# Mutating a nanobody against the flagellar protein FliS

The starting design is a 122-residue nanobody that sits against a helical surface of FliS from Paenibacillus, holding on mainly through its CDR2 loop. All structures here are predictions, and every effect on binding is a computational judgement of the modelled interface, with nothing measured.

Target sequence: MQQAMNRYYQTQIMTATPEELTLMLYNGCIRFLKQTEASMNNKNFSEKSTFVSKALDILDELQVTLDMKYEISSQLLSLYEYFKERLTYASIHMNTDVLREVITMMEELRDTWQEAIKLVKQ

Starting nanobody: QVQLQESGGGLVQAGGSLRLSCAASGNTSGIRSMGWYRQAPGKEREFVAGILRIGLTDYADSVKGRFTISRDNAKNTVYLQMNSLKPEDTAVYYCAVGSTGRLRTSSAYDYWGQGTQVTVSS

The two are predicted to dock like this:
Amino acid sequence: MQQAMNRYYQTQIMTATPEELTLMLYNGCIRFLKQTEASMNNKNFSEKSTFVSKALDILDELQVTLDMKYEISSQLLSLYEYFKERLTYASIHMNTDVLREVITMMEELRDTWQEAIKLVKQ
Amino acid sequence: QVQLQESGGGLVQAGGSLRLSCAASGNTSGIRSMGWYRQAPGKEREFVAGILRIGLTDYADSVKGRFTISRDNAKNTVYLQMNSLKPEDTAVYYCAVGSTGRLRTSSAYDYWGQGTQVTVSS
């Protein structure tokens, strides 16, 4: 089961366009943040730390792949840094309101990116 | 329904500054984009600046570096700080809001204000 799933994920990643890879990263980050929220609600501090760490790792990956020649990239860099700061704050203080705010903003960013991909493929 | 109230227009000497405001009321939960357009006598309406709920911005080339768009999501209000004004900035300025992530395309905006006059004298 696990080796078959790993091969499936590797094949999907190798065939994804750069735009689709970014969308997968946004979706993955959102999934980890929702798991962080669930862990906070259950007061499971170990799980919470694990999931927020994975979300922060995705944000680091998004930052590293930015091409700073483009004006939008500096805006995205600022936005990713804001998310990391707010997520760190939410994790330290167990603040689900701040965490939910970041999740909502990430979902809107993901939706904006997905809509842009659809327009290019028309 | 969304209602838009613009304010802050007026007469100003070249080199001066104005700050426009536009407050949205009514069913505002779906607003993602907020923007400013302008129309000078005898010209077509043109994009000035736009901002997403997540804070990403776009500007027409003619106003970059001089105008700054911002928004207060809690108040559903968008602002346009206009510095270093020139006579060619003279126009009726329209606030607009939409439910998509698109900023430059006028058809992406669902609701429009009645406009506020900005006049820049030499």
């Amino acid at each position: 089961m696990q080796q078959a799933m790993n091969r499936y994920y590797q094949t999907q990643i190798m065939t994804a366009t750069p735009e689709e890879l970014t969308l997968m990263l946004y979706n993955g980050c959102i999934r980890f943040l929702k798991q962080t929220e669930a862990s906070m609600n259950n007061k499971n501090f170990s799980e919470k730390s694990t999931f927020v760490s994975k979300a922060l790792d995705i944000l680091d990956e998004l930052q590293v792949t930015l091409d700073m020649k483009y004006e939008i990239s500096s805006q995205l860099l600022s936005l990713y840094e804001y998310f990391k700061e707010r997520l760190t704050y939410a994790s330290i203080h167990m603040n689900t309101d701040v965490l939910r705010e970041v999740i909502t903003m990430m979902e809107e960013l993901r939706d904006t990116w997905q809509e842009a991909i659809k327009l290019v493929k028309q | 329904q969304v209602q838009l109230q613009e304010s802050g227009g007026g007469l100003v000497q070249a080199g001066g500054s104005l700050r426009l405001s536009c407050a949205a009321s009514g069913n505002t939960s779906g607003i993602r984009s907020m923007g400013w357009y302008r129309q000078a006598p005898g010209k077509e309406r043109e994009f000035v600046a736009g901002i997403l709920r997540i804070g990403l911005t776009d500007y027409a080339d003619s106003v970059k570096g001089r105008f700054t768009i911002s928004r207060d999501n809690a108040k559903n209000t968008v602002y346009l700080q206009m510095n270093s004004l020139k006579p060619e900035d003279t126009a009726v300025y329209y606030c607009a809001v939409g439910s998509t992530g698109r900023l430059r395309t006028s058809s992406a905006y669902d609701y429009w204000g009645q406009g506020t006059q900005v006049t820049v004298s030499s």

Residues are numbered sequentially along each chain, not by an antibody scheme. In CDR2, Ile54 rests on the target's Glu108 and Leu109, while Leu56 lies against its Ile72, Gln75 and Leu76. The nanobody's Thr57 hydrogen-bonds to target Gln75, including through a backbone group.

Charged residues surround this core. Arg53 in CDR2 packs against target Glu108 and forms a salt bridge with it, and framework Lys64 pairs with target Glu71. From CDR1, Arg32 makes a salt bridge to the target's Glu115 and a hydrogen bond to its Thr112. In CDR3, Arg102 leans on target Leu119.

Each step mutates the best design so far, called the parent, and is compared with it. Mutations are always in the nanobody.

## Step 1: Leu56 to Gln and Gly101 to Leu

Changing Leu56 to Gln and Gly101 to Leu is predicted to be deleterious, and the model can no longer place the nanobody reliably. Gln brings a polar amide to a largely greasy patch around target Ile72 and Leu76. Leu adds bulk in CDR3, where Gly only grazed target Thr112 and Glu115. Either could be responsible, and the parent stays.

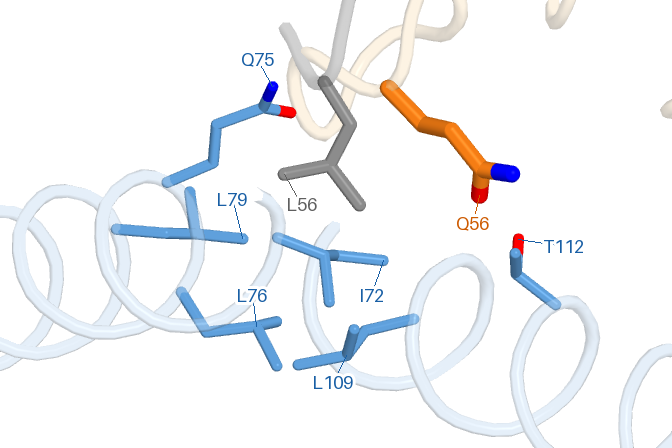
Leu56 to Gln near target Ile72, Gln75 and Leu76, with the old side chain gray, the new one orange and target residues blue. Dashes in these pictures mark polar contacts in a single prediction; the discussion ignores those that don't recur across predictions.

## Step 2: Arg53 to Lys

With Arg53 to Lys, the modelled interaction gets weaker, and no dependable pose emerges. Lys keeps the positive charge but lacks the flat guanidinium group, which can offer a carboxylate several hydrogen bonds. Charge alone seems insufficient beside target Glu108, so Arg stays.

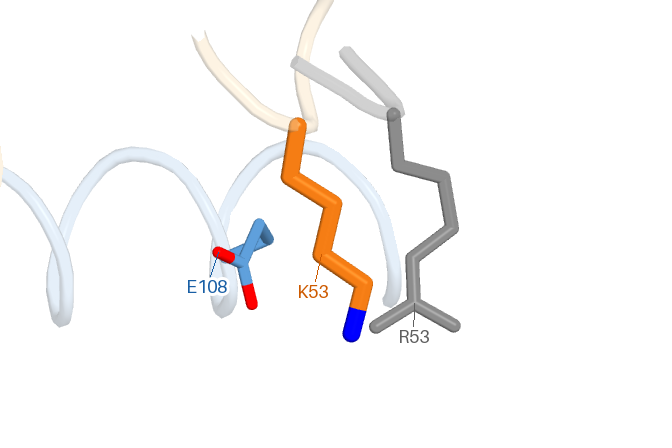
Arg53 to Lys beside target Glu108.

## Step 3: Ser33 to Thr

The Ser33 to Thr variant ranks lower and is dropped. Its placement is uncertain, although this CDR1 serine had no consistent contact with FliS. The contacts do not explain the result.

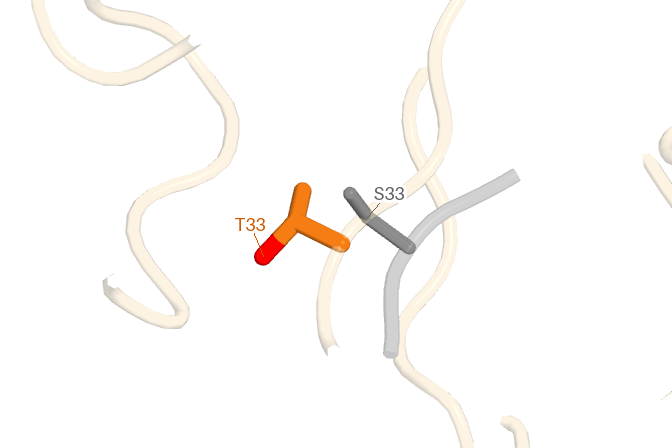
Ser33 to Thr, with no target residue close enough to draw.

## Step 4: Leu56 to Gly

Predicted affinity decreases when Leu56 becomes Gly, and the pose is again unresolved. Gly removes the whole side chain that covered target Ile72, Gln75 and Leu76, and it makes the loop more flexible. Because this mutation comes alone, it suggests that Leu56 helps anchor the parent, which is retained.

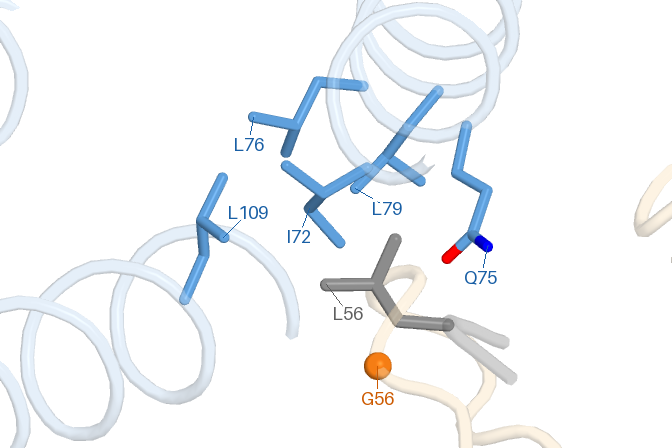
Leu56 to Gly opposite target Ile72, Gln75, Leu76 and Leu79.

## Step 5: Ile54 to Lys and Leu56 to Pro

Combining Ile54 to Lys with Leu56 to Pro weakens the modelled interaction and leaves no clear docking arrangement. Lys puts a charge where Ile touched the target's hydrophobic Leu109, albeit near acidic Glu108. Pro shortens the side chain at 56 and constrains the backbone. The effects cannot be separated, and neither mutation is kept.

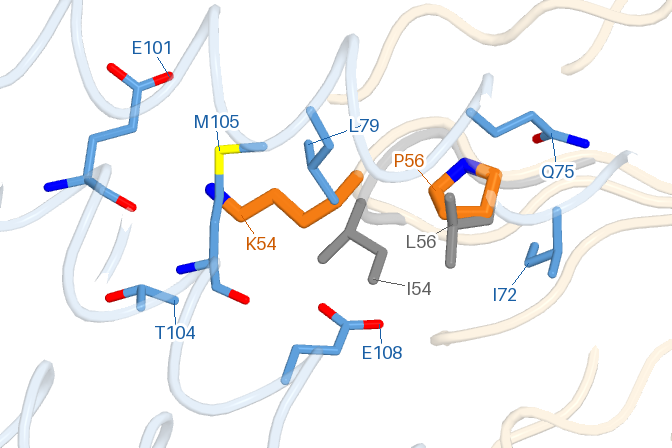
Ile54 to Lys and Leu56 to Pro, laid onto the parent's pose, near target Ile72, Gln75, Leu79, Met105 and Glu108.

## Step 6: Arg102 to Ala and Tyr109 to Arg

The CDR3 pair Arg102 to Ala and Tyr109 to Arg ranks lower, with no trustworthy pose. Ala lacks the long chain that lay on target Leu119. The nanobody's Tyr109 made no regular target contact, but replacing its ring could disturb the loop. Both mutations are discarded.

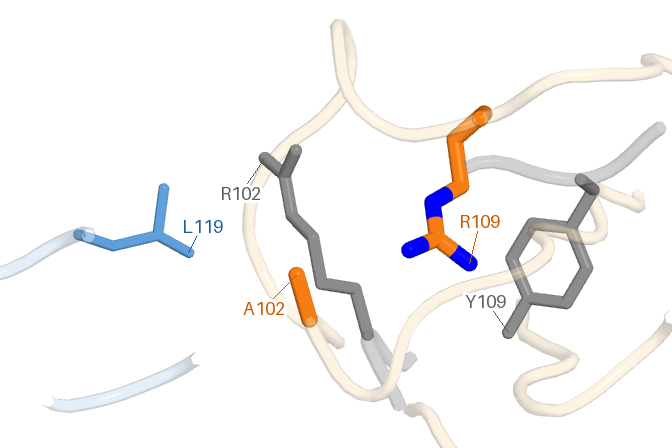
Arg102 to Ala and Tyr109 to Arg, shown with target Leu119.

## Step 7: Arg32 to Asn and Ile54 to Gly

Predicted affinity falls with Arg32 to Asn plus Ile54 to Gly, and the model settles on no pose. Short, neutral Asn cannot reproduce the salt bridge to target Glu115, and Gly has no side chain to lay on target Glu108 and Leu109. Either loss could matter, and the parent stands.

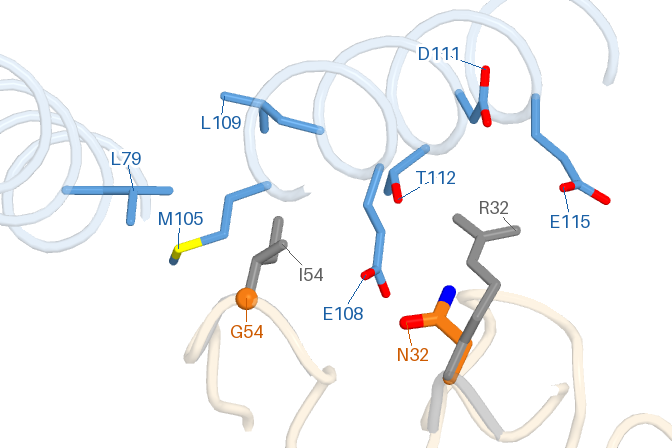
Arg32 to Asn and Ile54 to Gly, laid onto the parent's pose, facing target Glu108, Leu109, Thr112 and Glu115.

## Step 8: Thr105 to Ser and Ser106 to Gly

Thr105 to Ser together with Ser106 to Gly is predicted to be neutral. Neither CDR3 position engages FliS consistently before or after, which probably explains why trimming them matters little. The parent is unchanged.

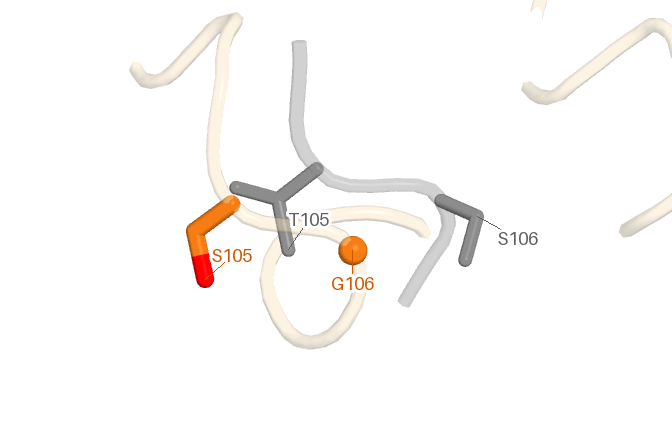
Thr105 to Ser and Ser106 to Gly, with no target residue near enough to show.

## Step 9: Ile54 to Met and Thr57 to His

With Ile54 to Met and Thr57 to His, the modelled interaction gets much stronger. Met54 keeps the contacts with target Glu108 and Leu109 and also reaches Leu79 and Met105, as suits a longer, unbranched hydrophobic chain. His57 preserves the hydrogen bonding to target Gln75 and now packs against it too.

Nearby, the nanobody's Leu56 trades target Ile72 for Leu79. CDR2 appears to fit the surface more fully, though the gain cannot be assigned to either mutation alone. This variant becomes the parent.

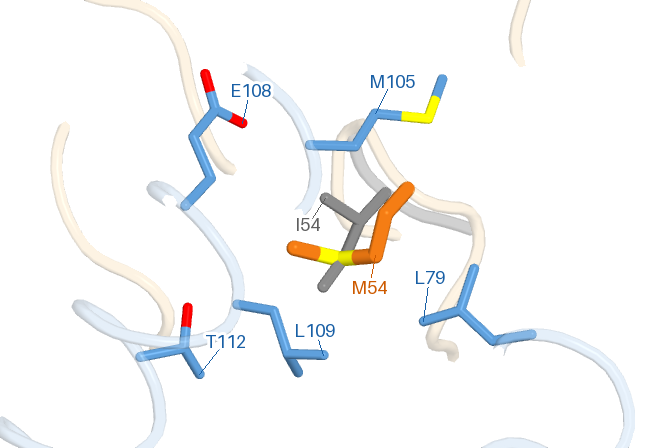
Ile54 to Met among target Leu79, Met105, Glu108 and Leu109.

## Step 10: Leu56 to Phe

Leu56 to Phe sharply decreases predicted affinity, and the nanobody loses its well-defined placement. Leu was seated against target Gln75, Leu76 and Leu79. Phe is also hydrophobic, so its larger, rigid ring is the likely difficulty. Leu stays.

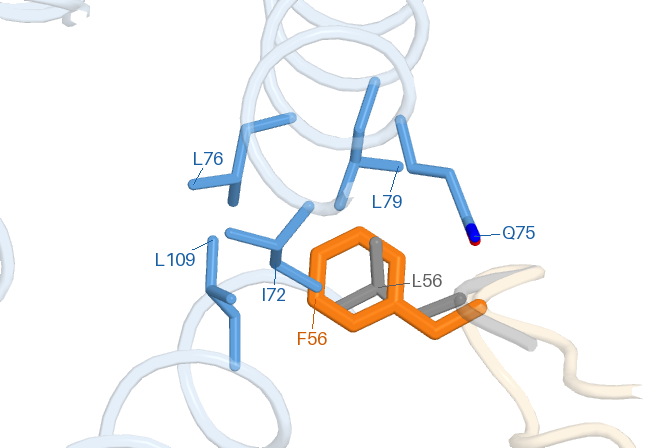
Leu56 to Phe beside target Gln75, Leu76 and Leu79.

## Step 11: Arg53 to Lys

On the current parent, Arg53 to Lys ranks lower. Lys still lies against target Glu108 but makes no salt bridge. The nanobody's Arg32 picks up a salt bridge to that glutamate, apparently without making up the loss. This agrees with step 2, and Arg53 is retained.

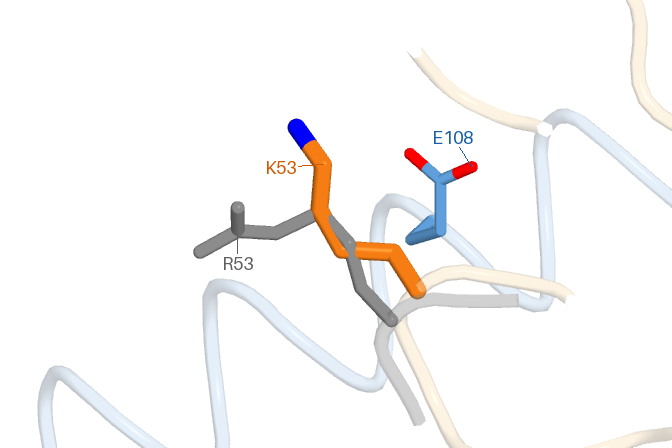
Arg53 to Lys next to target Glu108.

## Step 12: His57 to Met and Arg102 to Ile

His57 to Met with Arg102 to Ile is predicted to be beneficial. Met57 keeps the packing and backbone hydrogen bond with target Gln75 but gives up the other hydrogen bond His made. Ile102 touches target Leu119 as Arg did, now with a wholly nonpolar side chain, a plausible match for leucine.

The nanobody's Arg32 also gains a hydrogen bond to the backbone of target Glu108. This step cannot apportion the credit, and both mutations pass into the new parent.

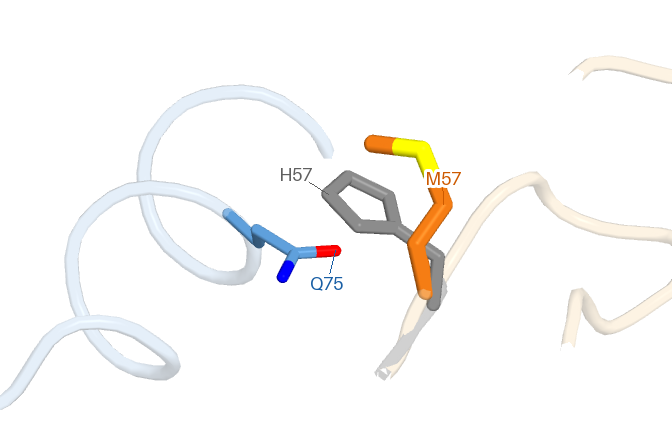
His57 to Met at target Gln75, with the old binder laid onto the new pose.

## Step 13: Leu56 to Ile and Arg104 to Trp

The modelled interaction gets much weaker with Leu56 to Ile and Arg104 to Trp. Ile56 still touches target Leu79 but loses Gln75 and Leu76, perhaps because it branches closer to the backbone than Leu. Position 104 in CDR3 has no lasting target contact as either residue. The lost packing points toward position 56, although an indirect effect of Trp remains possible. Neither is adopted.

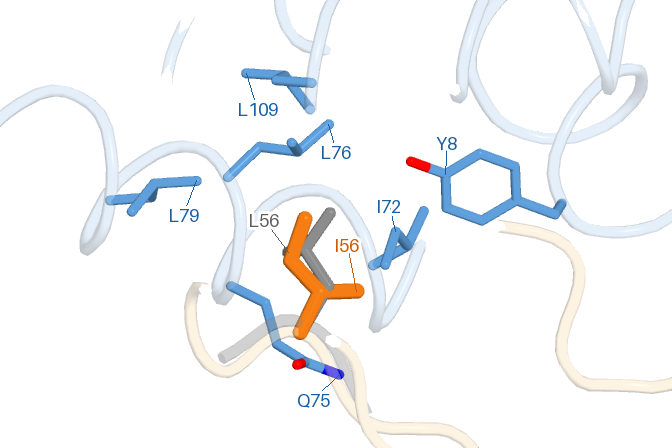
Leu56 to Ile near target Gln75, Leu76 and Leu79.

## Step 14: Leu56 to Phe and Met57 to Ala

Pairing Leu56 to Phe with Met57 to Ala is predicted to be strongly deleterious, and no credible pose is found. Ala removes most of the side chain that lay along target Gln75. Since Phe56 alone was already costly in step 10, the share due to Ala is unknown. The parent stays.

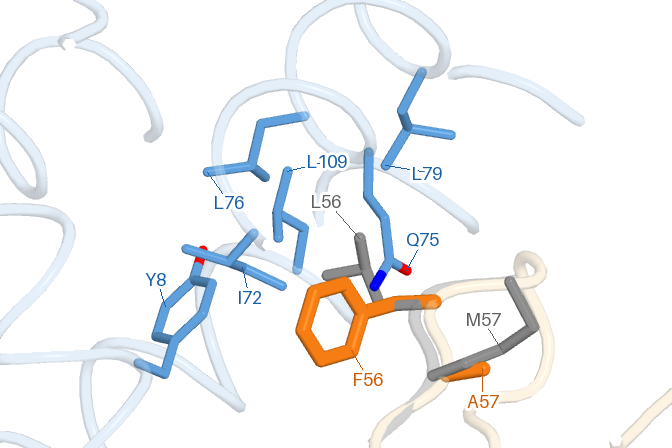
Leu56 to Phe and Met57 to Ala, laid onto the parent's pose, near target Ile72, Gln75, Leu76 and Leu79.

## Step 15: Leu56 to Gly and Arg104 to His

The variant with Leu56 to Gly and Arg104 to His ranks far lower and is set aside. It docks differently: Gly56 makes a backbone hydrogen bond to target Glu61, and the packing on Gln75, Leu76 and Leu79 is gone. His104, like Arg before it, forms no stable contact. As in step 4, the missing Leu anchor is a likely cause, and the new bond belongs to a poorer pose.

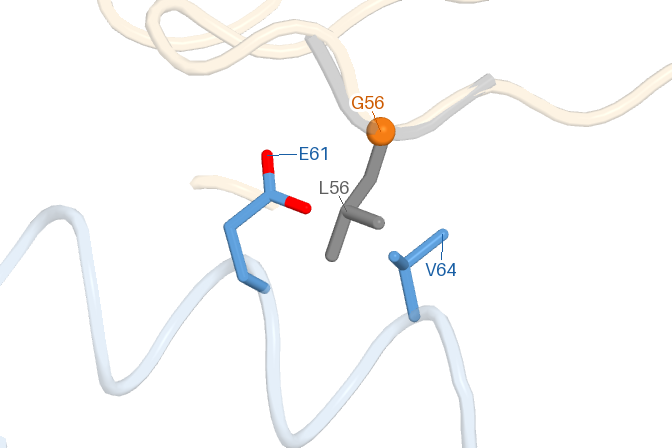
Leu56 to Gly near target Glu61 and Val64, with the old binder laid onto the new pose.

## Step 16: Leu56 to Phe

On this parent, Leu56 to Phe alone greatly decreases predicted affinity. The ring touches target Ile72 and Gln75 but not Leu76 or Leu79, and the nanobody's Met57 loses its packing on Gln75. Phe seems unable to settle where Leu sits, and it disturbs its neighbour as well. Leu56 is kept.

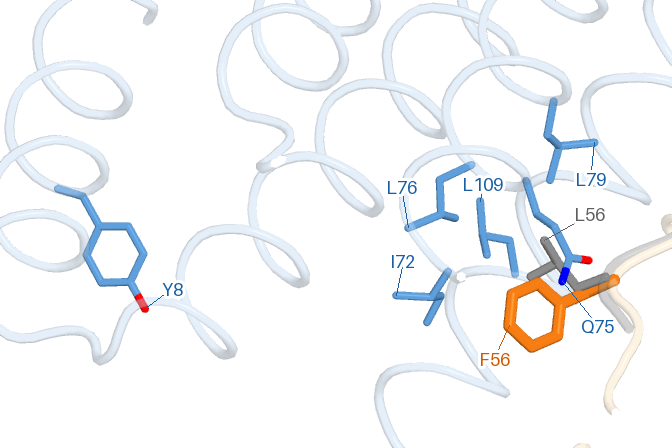
Leu56 to Phe among target Ile72, Gln75, Leu76 and Leu79.

## Step 17: Met57 to His

Changing Met57 back to His strengthens the modelled interaction, and the mutation is kept. His retains the packing and backbone hydrogen bond at target Gln75 and restores the additional hydrogen bond. Its polar ring probably suits the glutamine's amide better than Met does.

This variant differs from the step 9 design only by Arg102 to Ile. The gain in step 12 therefore most likely came from Ile102, in spite of Met57.

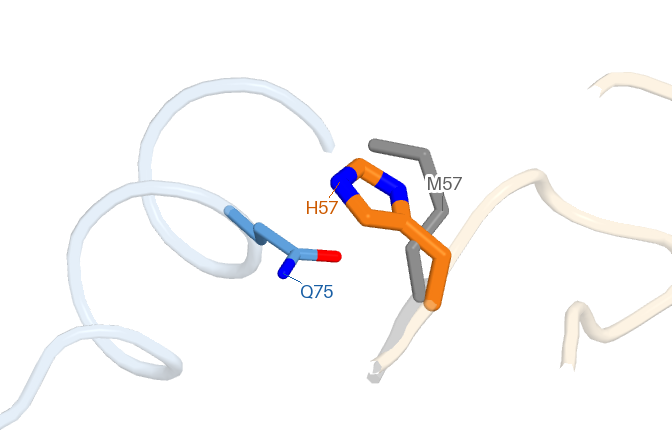
Met57 to His against target Gln75.

## The final design

The best design overall carries Ile54 to Met, Thr57 to His and Arg102 to Ile. It ranks far higher than the start, and its interface is predicted with confidence.

Final nanobody: QVQLQESGGGLVQAGGSLRLSCAASGNTSGIRSMGWYRQAPGKEREFVAGILRMGLHDYADSVKGRFTISRDNAKNTVYLQMNSLKPEDTAVYYCAVGSTGILRTSSAYDYWGQGTQVTVSS

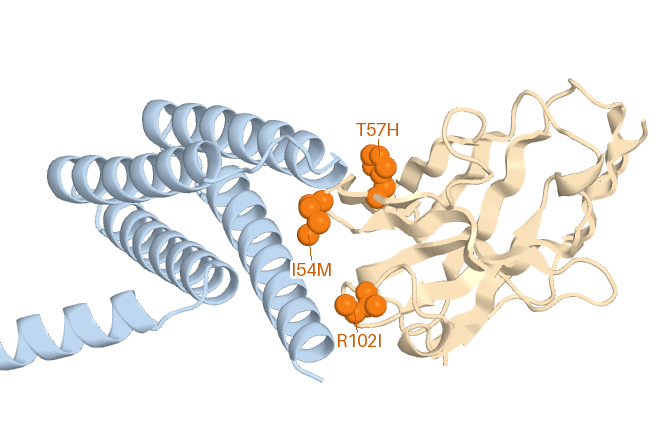
The whole final complex, with the target pale blue, the binder pale orange and side chains that differ from the start as orange spheres.

## What FliS wants from a binder

The predictions favor a closely fitted hydrophobic core in CDR2. Leu56 covers target Gln75, Leu76 and Leu79, and every variant that replaces it ranks lower, including those with Gly or Phe alone. Met54 spans target Leu79, Met105, Glu108 and Leu109, although it was introduced only together with His57. Position 57 does best with a side chain that both packs and hydrogen-bonds against target Gln75, with His preferred to Met.

Around that core, the models favor positive charges facing the target's glutamates: Arg53 at Glu108, Arg32 at Glu115 and Lys64 at Glu71. Only Arg53 was tested alone, and Lys does not replace it. In CDR3, nonpolar Ile102 is preferred to Arg and lies against target Leu119 and Glu115. The nanobody's Thr100 and Gly101 also meet Glu115, and its Leu52 rests on target Thr112.

The predictions argue against changing the size or branching of residue 56, or treating similar side chains as interchangeable. Trimming nanobody positions 105 and 106 makes little predicted difference, but Ser33 shows that even a residue without a steady contact may not be free to change.